Design review of an antibody Fv against a bacterial HTH luxR-type domain-containing protein

Target sequence: MSQRMLMTIDDLDKTLIDFVIQEKTNTEMAEKTGYSVGYVKRRLAYLFRLFGVKSKVGLVREIYKFNSY

Starting Fv sequence: VH: QVQLVQSGAEVKKPGSSVKVSCKASGGSIIRYAHSWVRQAPGQGLEWMGWILGKYGMLNYAQKFQGRVIITADESSNTAYMELNSLKSEDTAVYYCAKAAENRNDPLSPLNVDALAIWGQGTMVTVSS VL: DIVLTQTPLSLPVSLGDQASISCRSSQSLDNPFGGIKLHWYLQKPGQSPKLLIYKVSNRFSGVPDRFSGSGSGTDFTLKISRVEAEDLGVYFCSQADSNNIITFGAGTKLELK

Here is the predicted structure of the unmutated complex.
């Protein structure tokens, strides 16, 4: 069960999702954002929980469902 | 085009609550982030909070924390803002608003700001 | 929360004048991810606000090119090259911080002399 104030997306998160869509590796994401690979991994895990998915593939699938009619 | 249509004007007594509705057409209320913004007579705009209902993402302005409840209902395609313990200072026009939808940008539903689409506003008068 | 200070609060003009409205933030709005989230709205009497400029300098769809925005850091400006009657009303700047907390300036009323 999500808690309201703890379930939010910031600008870094949107950037990471865009990188996942572009199929960037965690290392490439770390290089482009200036964060450690460890931090990128932890933030992606947070995004997986937030969107109820288990993988980068799941995340991309879920993001494109936003455009469902 | 997405349109947001709000419920009618309300007159309330101090200490009571109000629940304003915002019905979306041409787009999904729960799949896109929406904000609530109010404007007291002759005054400026005051952001109250936003919701992205599909994922339970929500944030309230500190001033309203504890008094405001923002929700969204998929079946009616309607968002709600409830403000409790009303005071005369809560007399204002209440707006729902959202960012432009861009079907070519899969991240567009996550945009909280640059409020391009506004409801017509709902006047809430709290008479003391 | 980030405070936005608009100046002037009232700007009397004649039609055809150039107008300039300032928005200053209490802290830098520089953003390494996604650009500076500083936006401008016009609210005409009796109407909902309308988005004019997003992310400092981008005109929203349908906004005439006489409107332009600029700035960085803490200092932002909206300019109208030749004021028309339809431009009269109250102008608000807004920002969203990295946690998507939104604040507005107090507004600048553009009105006829």
């Amino acid at each position: 069960m999500s808690q309201r104030m703890l379930m939010t997306i910031d600008d870094l998160d949107k950037t990471l999702i865009d990188f996942v869509i572009q199929e960037k590796t965690n290392t490439e994401m770390a290089e482009k954002t200036g964060y450690s690979v460890g931090y990128v991994k932890r933030r992606l895990a947070y995004l997986f929980r937030l969107f109820g998915v288990k993988s980068k593939v799941g995340l991309v699938r879920e993001i494109y469902k936003f455009n469902s009619y | 085009q997405v349109q947001l249509v709000q419920s009618g004007a309300e007159v309330k007594k101090p200490g009571s609550s109000v629940k304003v509705s915002c019905k979306a057409s041409g787009g999904s209320i729960i799949r896109y982030a929406h904000s609530w913004v109010r404007q007291a007579p002759g005054q400026g705009l005051e952001w109250m909070g936003w919701i992205l209902g599909k994922y339970g993402m929500l944030n309230y302005a500190q001033k309203f924390q504890g008094r405001v409840i923002i929700t969204a209902d998929e079946s009616s395609n309607t968002a709600y803002m409830e403000l409790n313990s009303l005071k005369s200072e809560d007399t204002a026009v209440y707006y729902c608003a959202k960012a432009a939808e861009n079907r070519n940008d899969p991240l567009s539903p996550l945009n909280v700001d640059a409020l391009a689409i506004w409801g017509q506003g709902t006047m809430v008068t709290v008479s003391s | 929360d980030i405070v936005l200070t608009q100046t002037p609060l009232s700007l009397p003009v004649s039609l055809g004048d150039q107008a300039s409205i300032s928005c200053r933030s209490s802290q830098s709005l520089d953003n390494p991810f996604g650009g500076i989230k500083l936006h401008w709205y016009l609210q005409k009497p009796g109407q909902s606000p309308k988005l004019l400029i997003y992310k400092v300098s981008n005109r929203f769809s349908g906004v005439p090119d006489r409107f332009s925005g600029s700035g960085s850091g803490t200092d932002f400006t909206l300019k109208i090259s030749r004021v028309e009657a339809e431009d009269l009303g109250v102008y608000f700047c807004s920002q969203a911080d990295s946690n998507n907390i939104i604040t507005f300036g107090a507004g600048t009323k553009l009105e006829l002399k």

The site combined a hydrophobic patch (Ile9, Leu50, Phe51, Ile63, Phe66) with charged neighbours, notably Asp11, Lys14 and Glu62. The heavy chain covered the patch, and the light chain surrounded Asp11. Binder residues carry H: (heavy) or L: (light) and are numbered sequentially along each chain; unprefixed residues are the target's. All structures and binding changes were computed, not observed.

The first variant combined H:p.Asn111Gln, L:p.Asn31Tyr and L:p.Phe33Leu. The asparagines had hydrogen-bonded to Lys14 and Asp11 respectively, and L:Phe33 had lain against Asp11, Leu12, Thr15, Thr33 and Tyr35. It was predicted to perform on par with the start, which remained the working design. Both bonds disappeared and leucine reached only Leu12 and Thr33, but new heavy-chain bonds to Asn67 may have compensated.

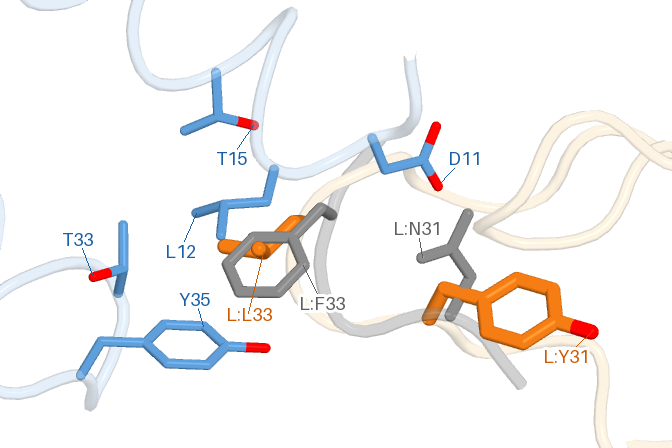
L:p.Phe33Leu and L:p.Asn31Tyr near Asp11, Leu12 and Thr33, with old side chains gray, new ones orange and target residues blue. These views use one predicted model apiece and draw its polar contacts as dashes; the text goes by what most predictions agree on, which may be fewer bonds.

Next came H:p.Lys54Phe, H:p.Pro106Asp and L:p.Lys37Glu, where the old residues had grazed Glu62, touched Tyr64 and formed a salt bridge with Asp11, respectively. There was reason to expect much weaker binding. The complex could not be modelled reliably. Charge repulsion between L:Glu37 and Asp11 was one plausible cause.

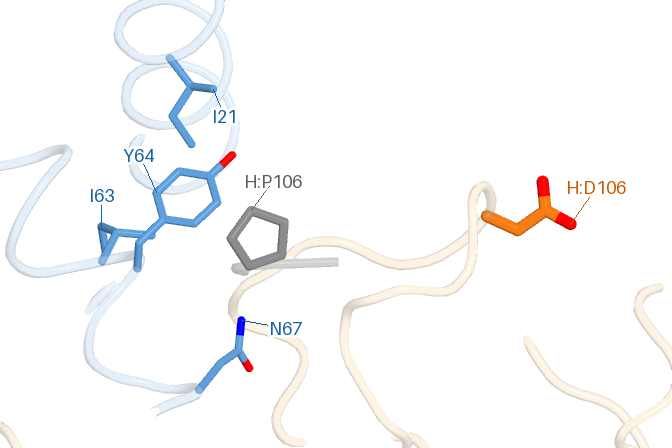
H:p.Pro106Asp laid onto the earlier design's pose, near Ile63, Tyr64 and Asn67.

H:p.Lys54Arg, H:p.Met57Ile and H:p.Arg103Lys followed. Of these positions, only H:Met57 had been firmly engaged, against Met7, Ile9, Leu50 and Phe51. Predicted affinity was neither raised nor lowered appreciably, and the changes were dropped. Isoleucine kept most of that packing. H:Arg54 paired with Glu62 but approached Lys65, whose like charge may have cancelled the gain.

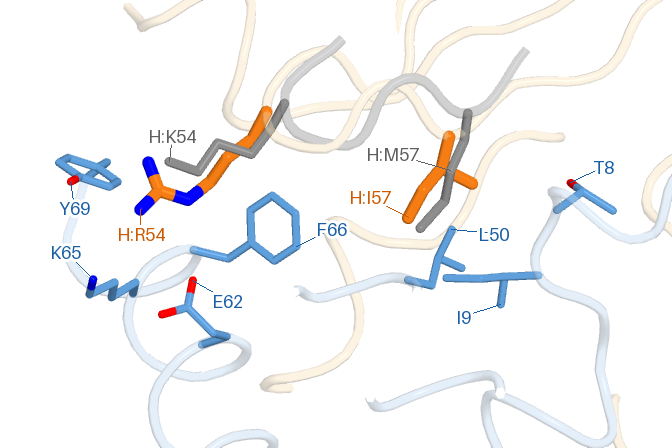
H:p.Met57Ile and H:p.Lys54Arg with Ile9, Leu50, Glu62 and Lys65.

H:p.Gly56Leu, H:p.Met57Pro and L:p.Phe33Ile replaced a glycine skimming Met7, the methionine on the hydrophobic patch and the ring beside Leu12. The variant was predicted to perform worse than the working design. Proline lost Ile9 and Phe51, while isoleucine kept only Asp11 and Leu12. Since other variants tolerated a smaller L:33, the heavy-chain changes seemed likelier causes.

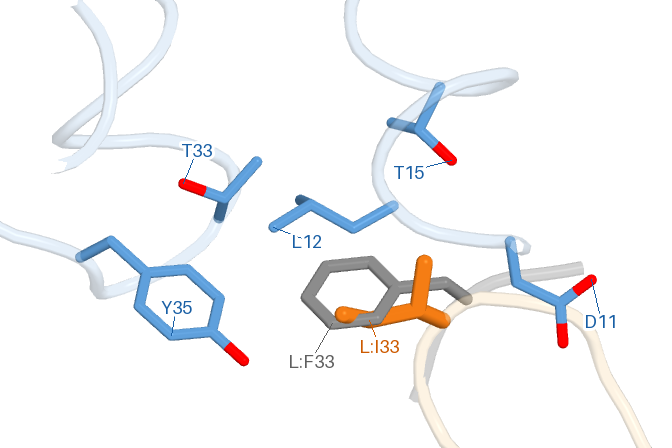
L:p.Phe33Ile with Asp11, Leu12, Thr15, Thr33 and Tyr35.

The next variant carried H:p.Tyr55Trp, H:p.Leu58Phe, H:p.Asn111Arg and L:p.Phe33Gly. H:Tyr55 had touched Phe51 and Phe66 and bonded to Glu62; the others had met Met7 (faintly), Lys14 and the Leu12 surface. Binding was expected to be about the same, so the working design stood. Tryptophan preserved tyrosine's contacts, and H:Phe58 gained Arg4, Leu6 and a backbone bond to Met7. That perhaps offset losing the light-chain ring and placing arginine beside Lys14.

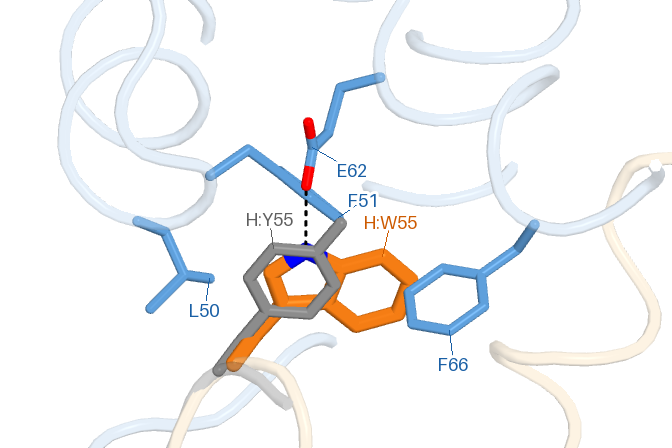
H:p.Tyr55Trp with Phe51, Glu62 and Phe66.

H:p.Tyr55Lys, H:p.Pro106Ile and L:p.Asp30Tyr altered the tyrosine bonded to Glu62, the proline on Tyr64 and an aspartate without lasting contact. Predicted affinity was raised, and this became the working design. Lysine kept only Phe51 and L:Tyr30 stayed free, but H:Ile106 reached Asn67 as well as Tyr64. H:Arg31 bonded to the backbone of Phe66 and Asn67, and H:Ile30 met Tyr69. A better hold on the target's C-terminal end probably outweighed the lost bond.

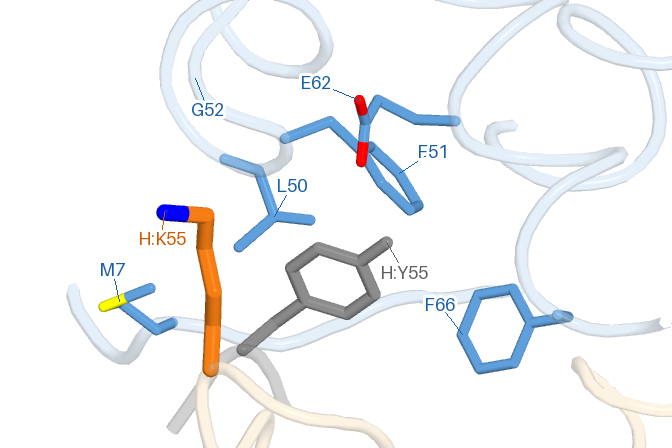
H:p.Tyr55Lys with Phe51, Glu62 and Phe66.

Then came H:p.Arg31Asn, H:p.Trp50Asp and H:p.Lys54Asn. The arginine had held Phe66, Asn67 and Tyr69, the tryptophan had rested on Ile9, and the lysine had brushed Tyr69. In the model, this variant performed worse than the working design. H:Asn31 merely touched Phe66, the other new residues made no stable contact, and neighbouring packing on Tyr69 vanished. A looser C-terminal grip and lost Ile9 packing could both have contributed.

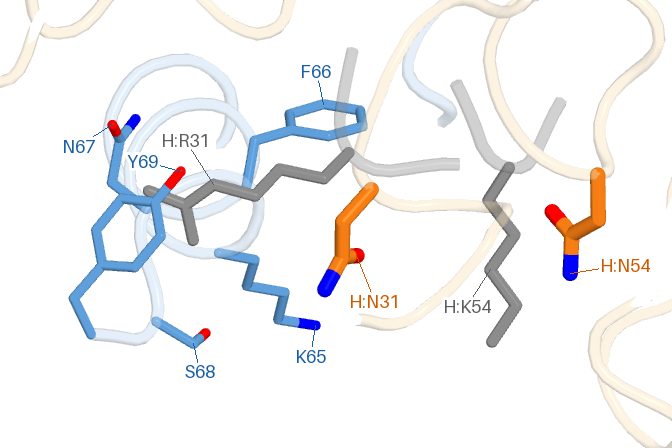
H:p.Arg31Asn and H:p.Lys54Asn with Phe66, Asn67 and Tyr69.

H:p.Leu58Tyr, H:p.Asn59Asp and H:p.Pro109Ile replaced a leucine whose backbone bonded to Met7 and Thr8, an asparagine grazing Leu6 and Thr8, and a proline on Phe66. There was reason to expect far weaker binding. Yet tyrosine kept the Met7 bond, aspartate formed a salt bridge with Arg4, and isoleucine still met Phe66. The contacts did not explain so large a fall.

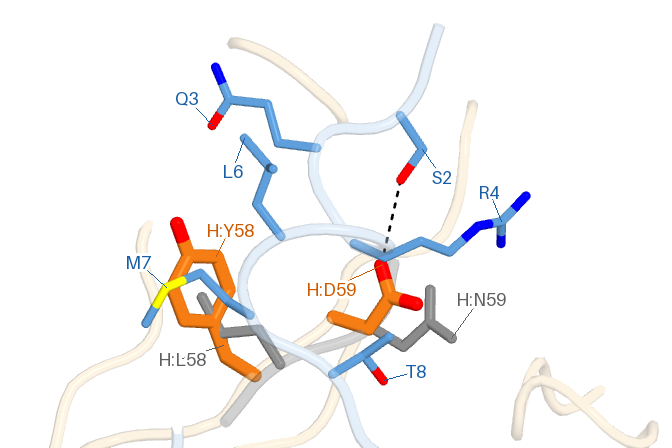
H:p.Leu58Tyr and H:p.Asn59Asp with Arg4, Met7 and Thr8.

H:p.Ile106Val, H:p.Leu107Gln and L:p.Lys37His changed the residues lying against Tyr64 and Asn67, resting on Asp18, and pairing with Asp11, respectively. Computed affinity was sharply lowered, and no dependable binding arrangement emerged. Histidine, mostly uncharged at neutral pH, probably could not sustain the salt bridge, and polar glutamine may have been a poor substitute for leucine.

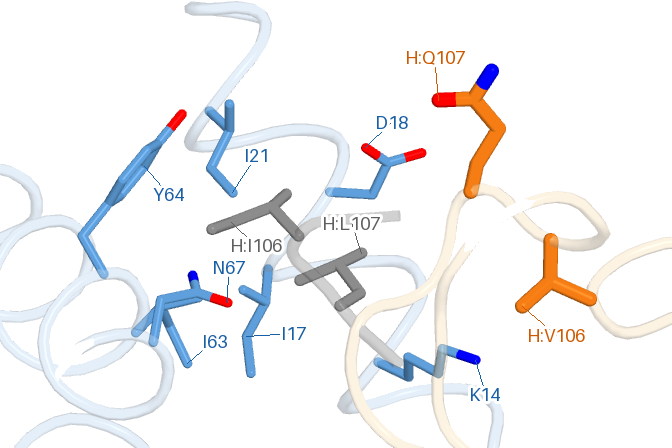
H:p.Ile106Val and H:p.Leu107Gln laid onto the earlier design's pose, near Ile17, Asp18 and Tyr64.

H:p.Lys55Thr, H:p.Leu107Ala and H:p.Leu110Met came next. H:Lys55 had touched Phe51, H:Leu107 had met Asp18, and H:Leu110 had sat among Ile9, Lys14 and Phe66. The variant was predicted to perform far worse than the working design. Its placement on the target was uncertain, possibly because replacing both CDR-H3 leucines removed a hydrophobic anchor.

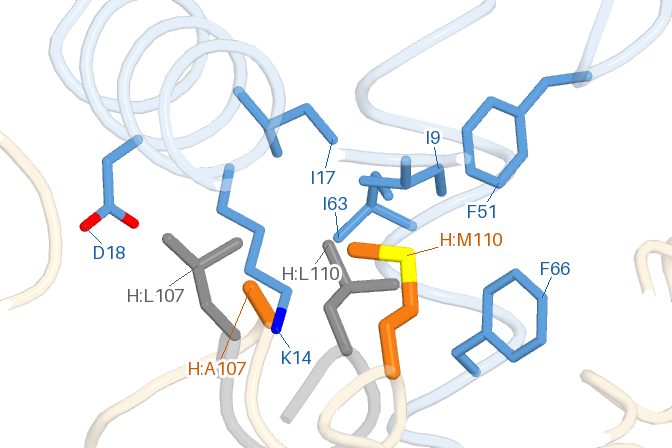
H:p.Leu110Met and H:p.Leu107Ala with Ile9, Lys14, Asp18 and Phe66.

Another variant joined the reversion H:p.Lys55Tyr to H:p.Arg103Lys, H:p.Pro109Phe and L:p.Asn99Thr. The lysine had touched Phe51 and the proline Phe66; the arginine had been free, and the asparagine had skimmed Ile9 and Asp10. Binding was expected to be stronger, and all these changes entered the working design. Tyrosine regained Phe66 and its Glu62 bond, and H:Phe109 spanned Phe51, Ile63 and Phe66, while the other new residues made little contact. Fuller aromatic coverage of the hydrophobic patch was the likely benefit.

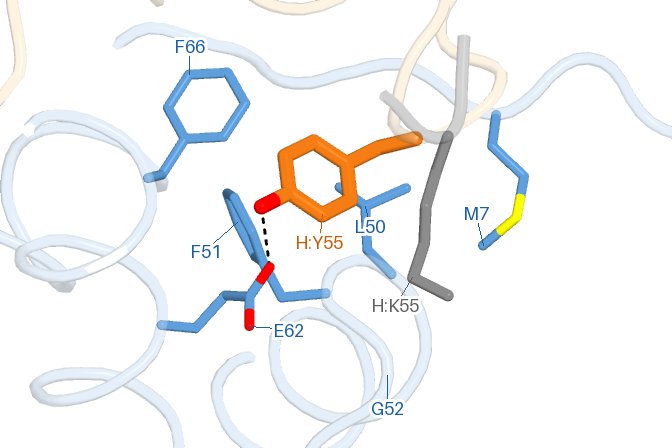
H:p.Lys55Tyr with Phe51, Glu62 and Phe66.

H:p.Tyr32Arg, L:p.Phe33Val and L:p.Ser98Ala replaced a tyrosine bonded to Tyr69, the ring on the Leu12 surface and a serine against Asp11. Predicted affinity was greatly lowered. Arginine bonded to Asn67 instead, valine kept only Asp11 and Thr15, and alanine retained just the backbone bond to Asp11. Because even glycine had been tolerated at L:33 in an earlier background, the missing ring alone seemed an insufficient explanation.

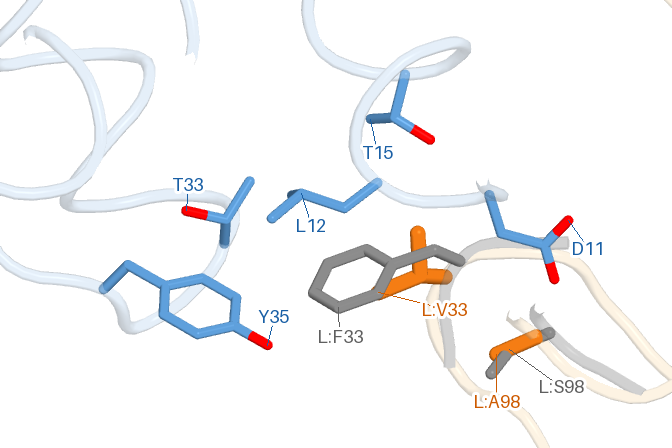
L:p.Phe33Val and L:p.Ser98Ala with Asp11, Leu12 and Thr15.

H:p.Tyr32Phe, H:p.Ala114Gly and L:p.Asp97Thr altered the same Tyr69 partner, an alanine without steady contact and an aspartate just reaching Asp11. The variant was predicted to perform better and became the working design. Phenylalanine lost the hydrogen bond, glycine stayed clear and threonine only grazed Asp11, so the contacts left the gain unexplained. Removing a negative charge near Asp11 may have helped.

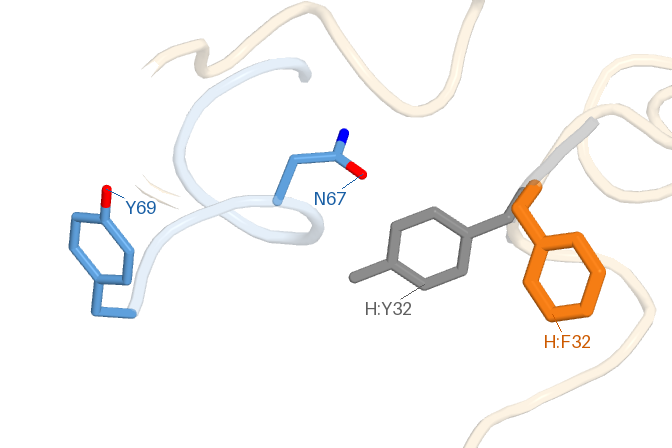
H:p.Tyr32Phe with Asn67 and Tyr69.

H:p.Lys103Val, H:p.Leu107Tyr and L:p.Gly34Ala followed. The lysine had by then settled on Tyr69, the leucine lay against Ile17, Asp18 and Ile63, and the glycine brushed Asp11. There was reason to expect much weaker binding. Valine lost Tyr69, alanine met Asp11, and tyrosine bonded to Asp18 while trading Ile63 for Ile21. The larger, more polar ring may have fitted poorly despite its hydrogen bonds.

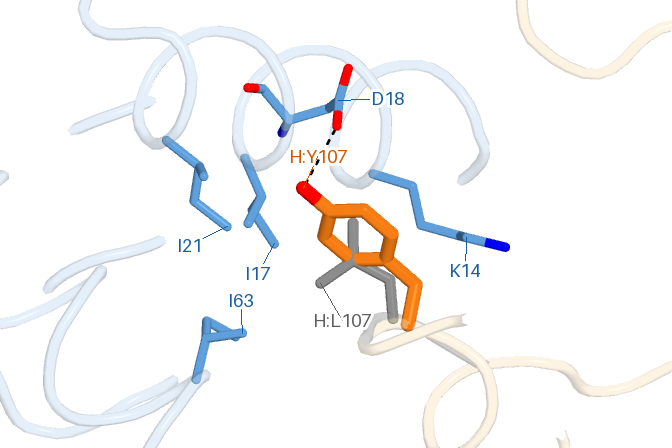
H:p.Leu107Tyr with Ile17, Asp18, Ile21 and Ile63.

H:p.Tyr55Val, L:p.Lys37Arg and L:p.Asn100Asp changed the polar partners of Glu62, Asp11 and the Ile9 backbone, respectively. Relative to the working design, modelled affinity was lowered. Arginine kept the salt bridge and valine touched Phe51 and Phe66, but the Glu62 and Ile9 bonds were lost. As an earlier variant had improved without the Glu62 bond, suspicion fell partly on aspartate, which lacks asparagine's hydrogen-bond donor.

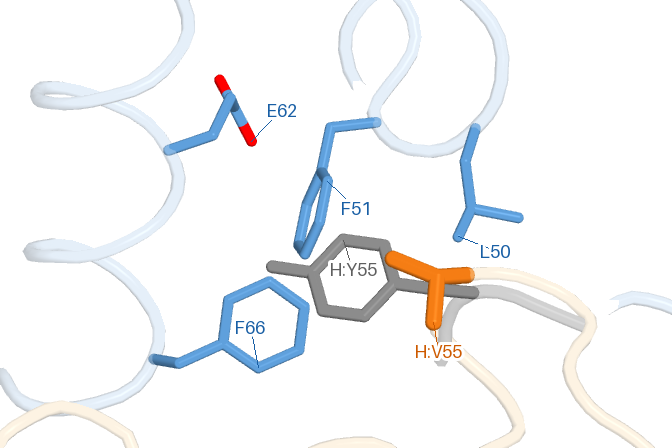
H:p.Tyr55Val with Phe51, Glu62 and Phe66.

The best design, predicted to bind far better than the start, carried H:p.Tyr32Phe, H:p.Arg103Lys, H:p.Pro106Ile, H:p.Pro109Phe, H:p.Ala114Gly, L:p.Asp30Tyr, L:p.Asp97Thr and L:p.Asn99Thr. Its interface was modelled with confidence.

Final sequence: VH: QVQLVQSGAEVKKPGSSVKVSCKASGGSIIRFAHSWVRQAPGQGLEWMGWILGKYGMLNYAQKFQGRVIITADESSNTAYMELNSLKSEDTAVYYCAKAAENKNDILSFLNVDGLAIWGQGTMVTVSS VL: DIVLTQTPLSLPVSLGDQASISCRSSQSLYNPFGGIKLHWYLQKPGQSPKLLIYKVSNRFSGVPDRFSGSGSGTDFTLKISRVEAEDLGVYFCSQATSTNIITFGAGTKLELK

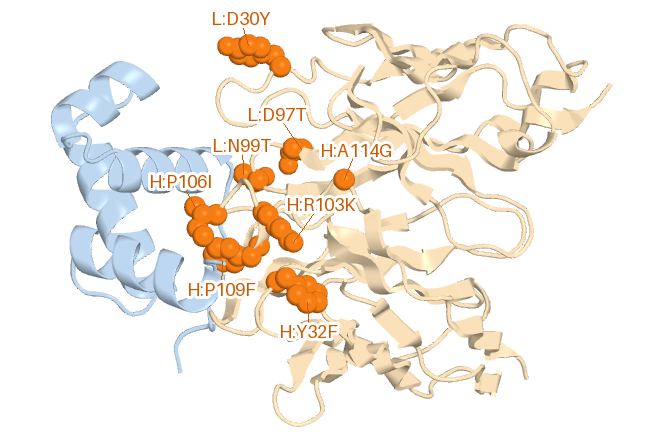
The final complex, with the target pale blue, the binder pale orange and side chains differing from the start as orange spheres.

Because changes always came in groups, preferences at single positions remained inferences. The predictions favored a hydrophobic CDR-H3: isoleucine at H:106 against Ile63 and Tyr64, phenylalanine at H:109 against Phe51, and leucines at H:107 and H:110 against Ile17 and Ile9. Around it, they favored methionine or isoleucine at H:57, an aromatic hydrogen-bond donor at H:55 for Glu62 (though lysine was tolerated), and arginine at H:31 for the Phe66 backbone. In the light chain, they favored a positive charge at L:37 facing Asp11, asparagine at L:100 for the Ile9 backbone and, less clearly, a ring at L:33.

The things to avoid were acidic residues near Asp11, proline at H:57 and replacement of H:Leu107, which always accompanied a large predicted loss. An added salt bridge or hydrogen bond did not reliably signal better predicted binding.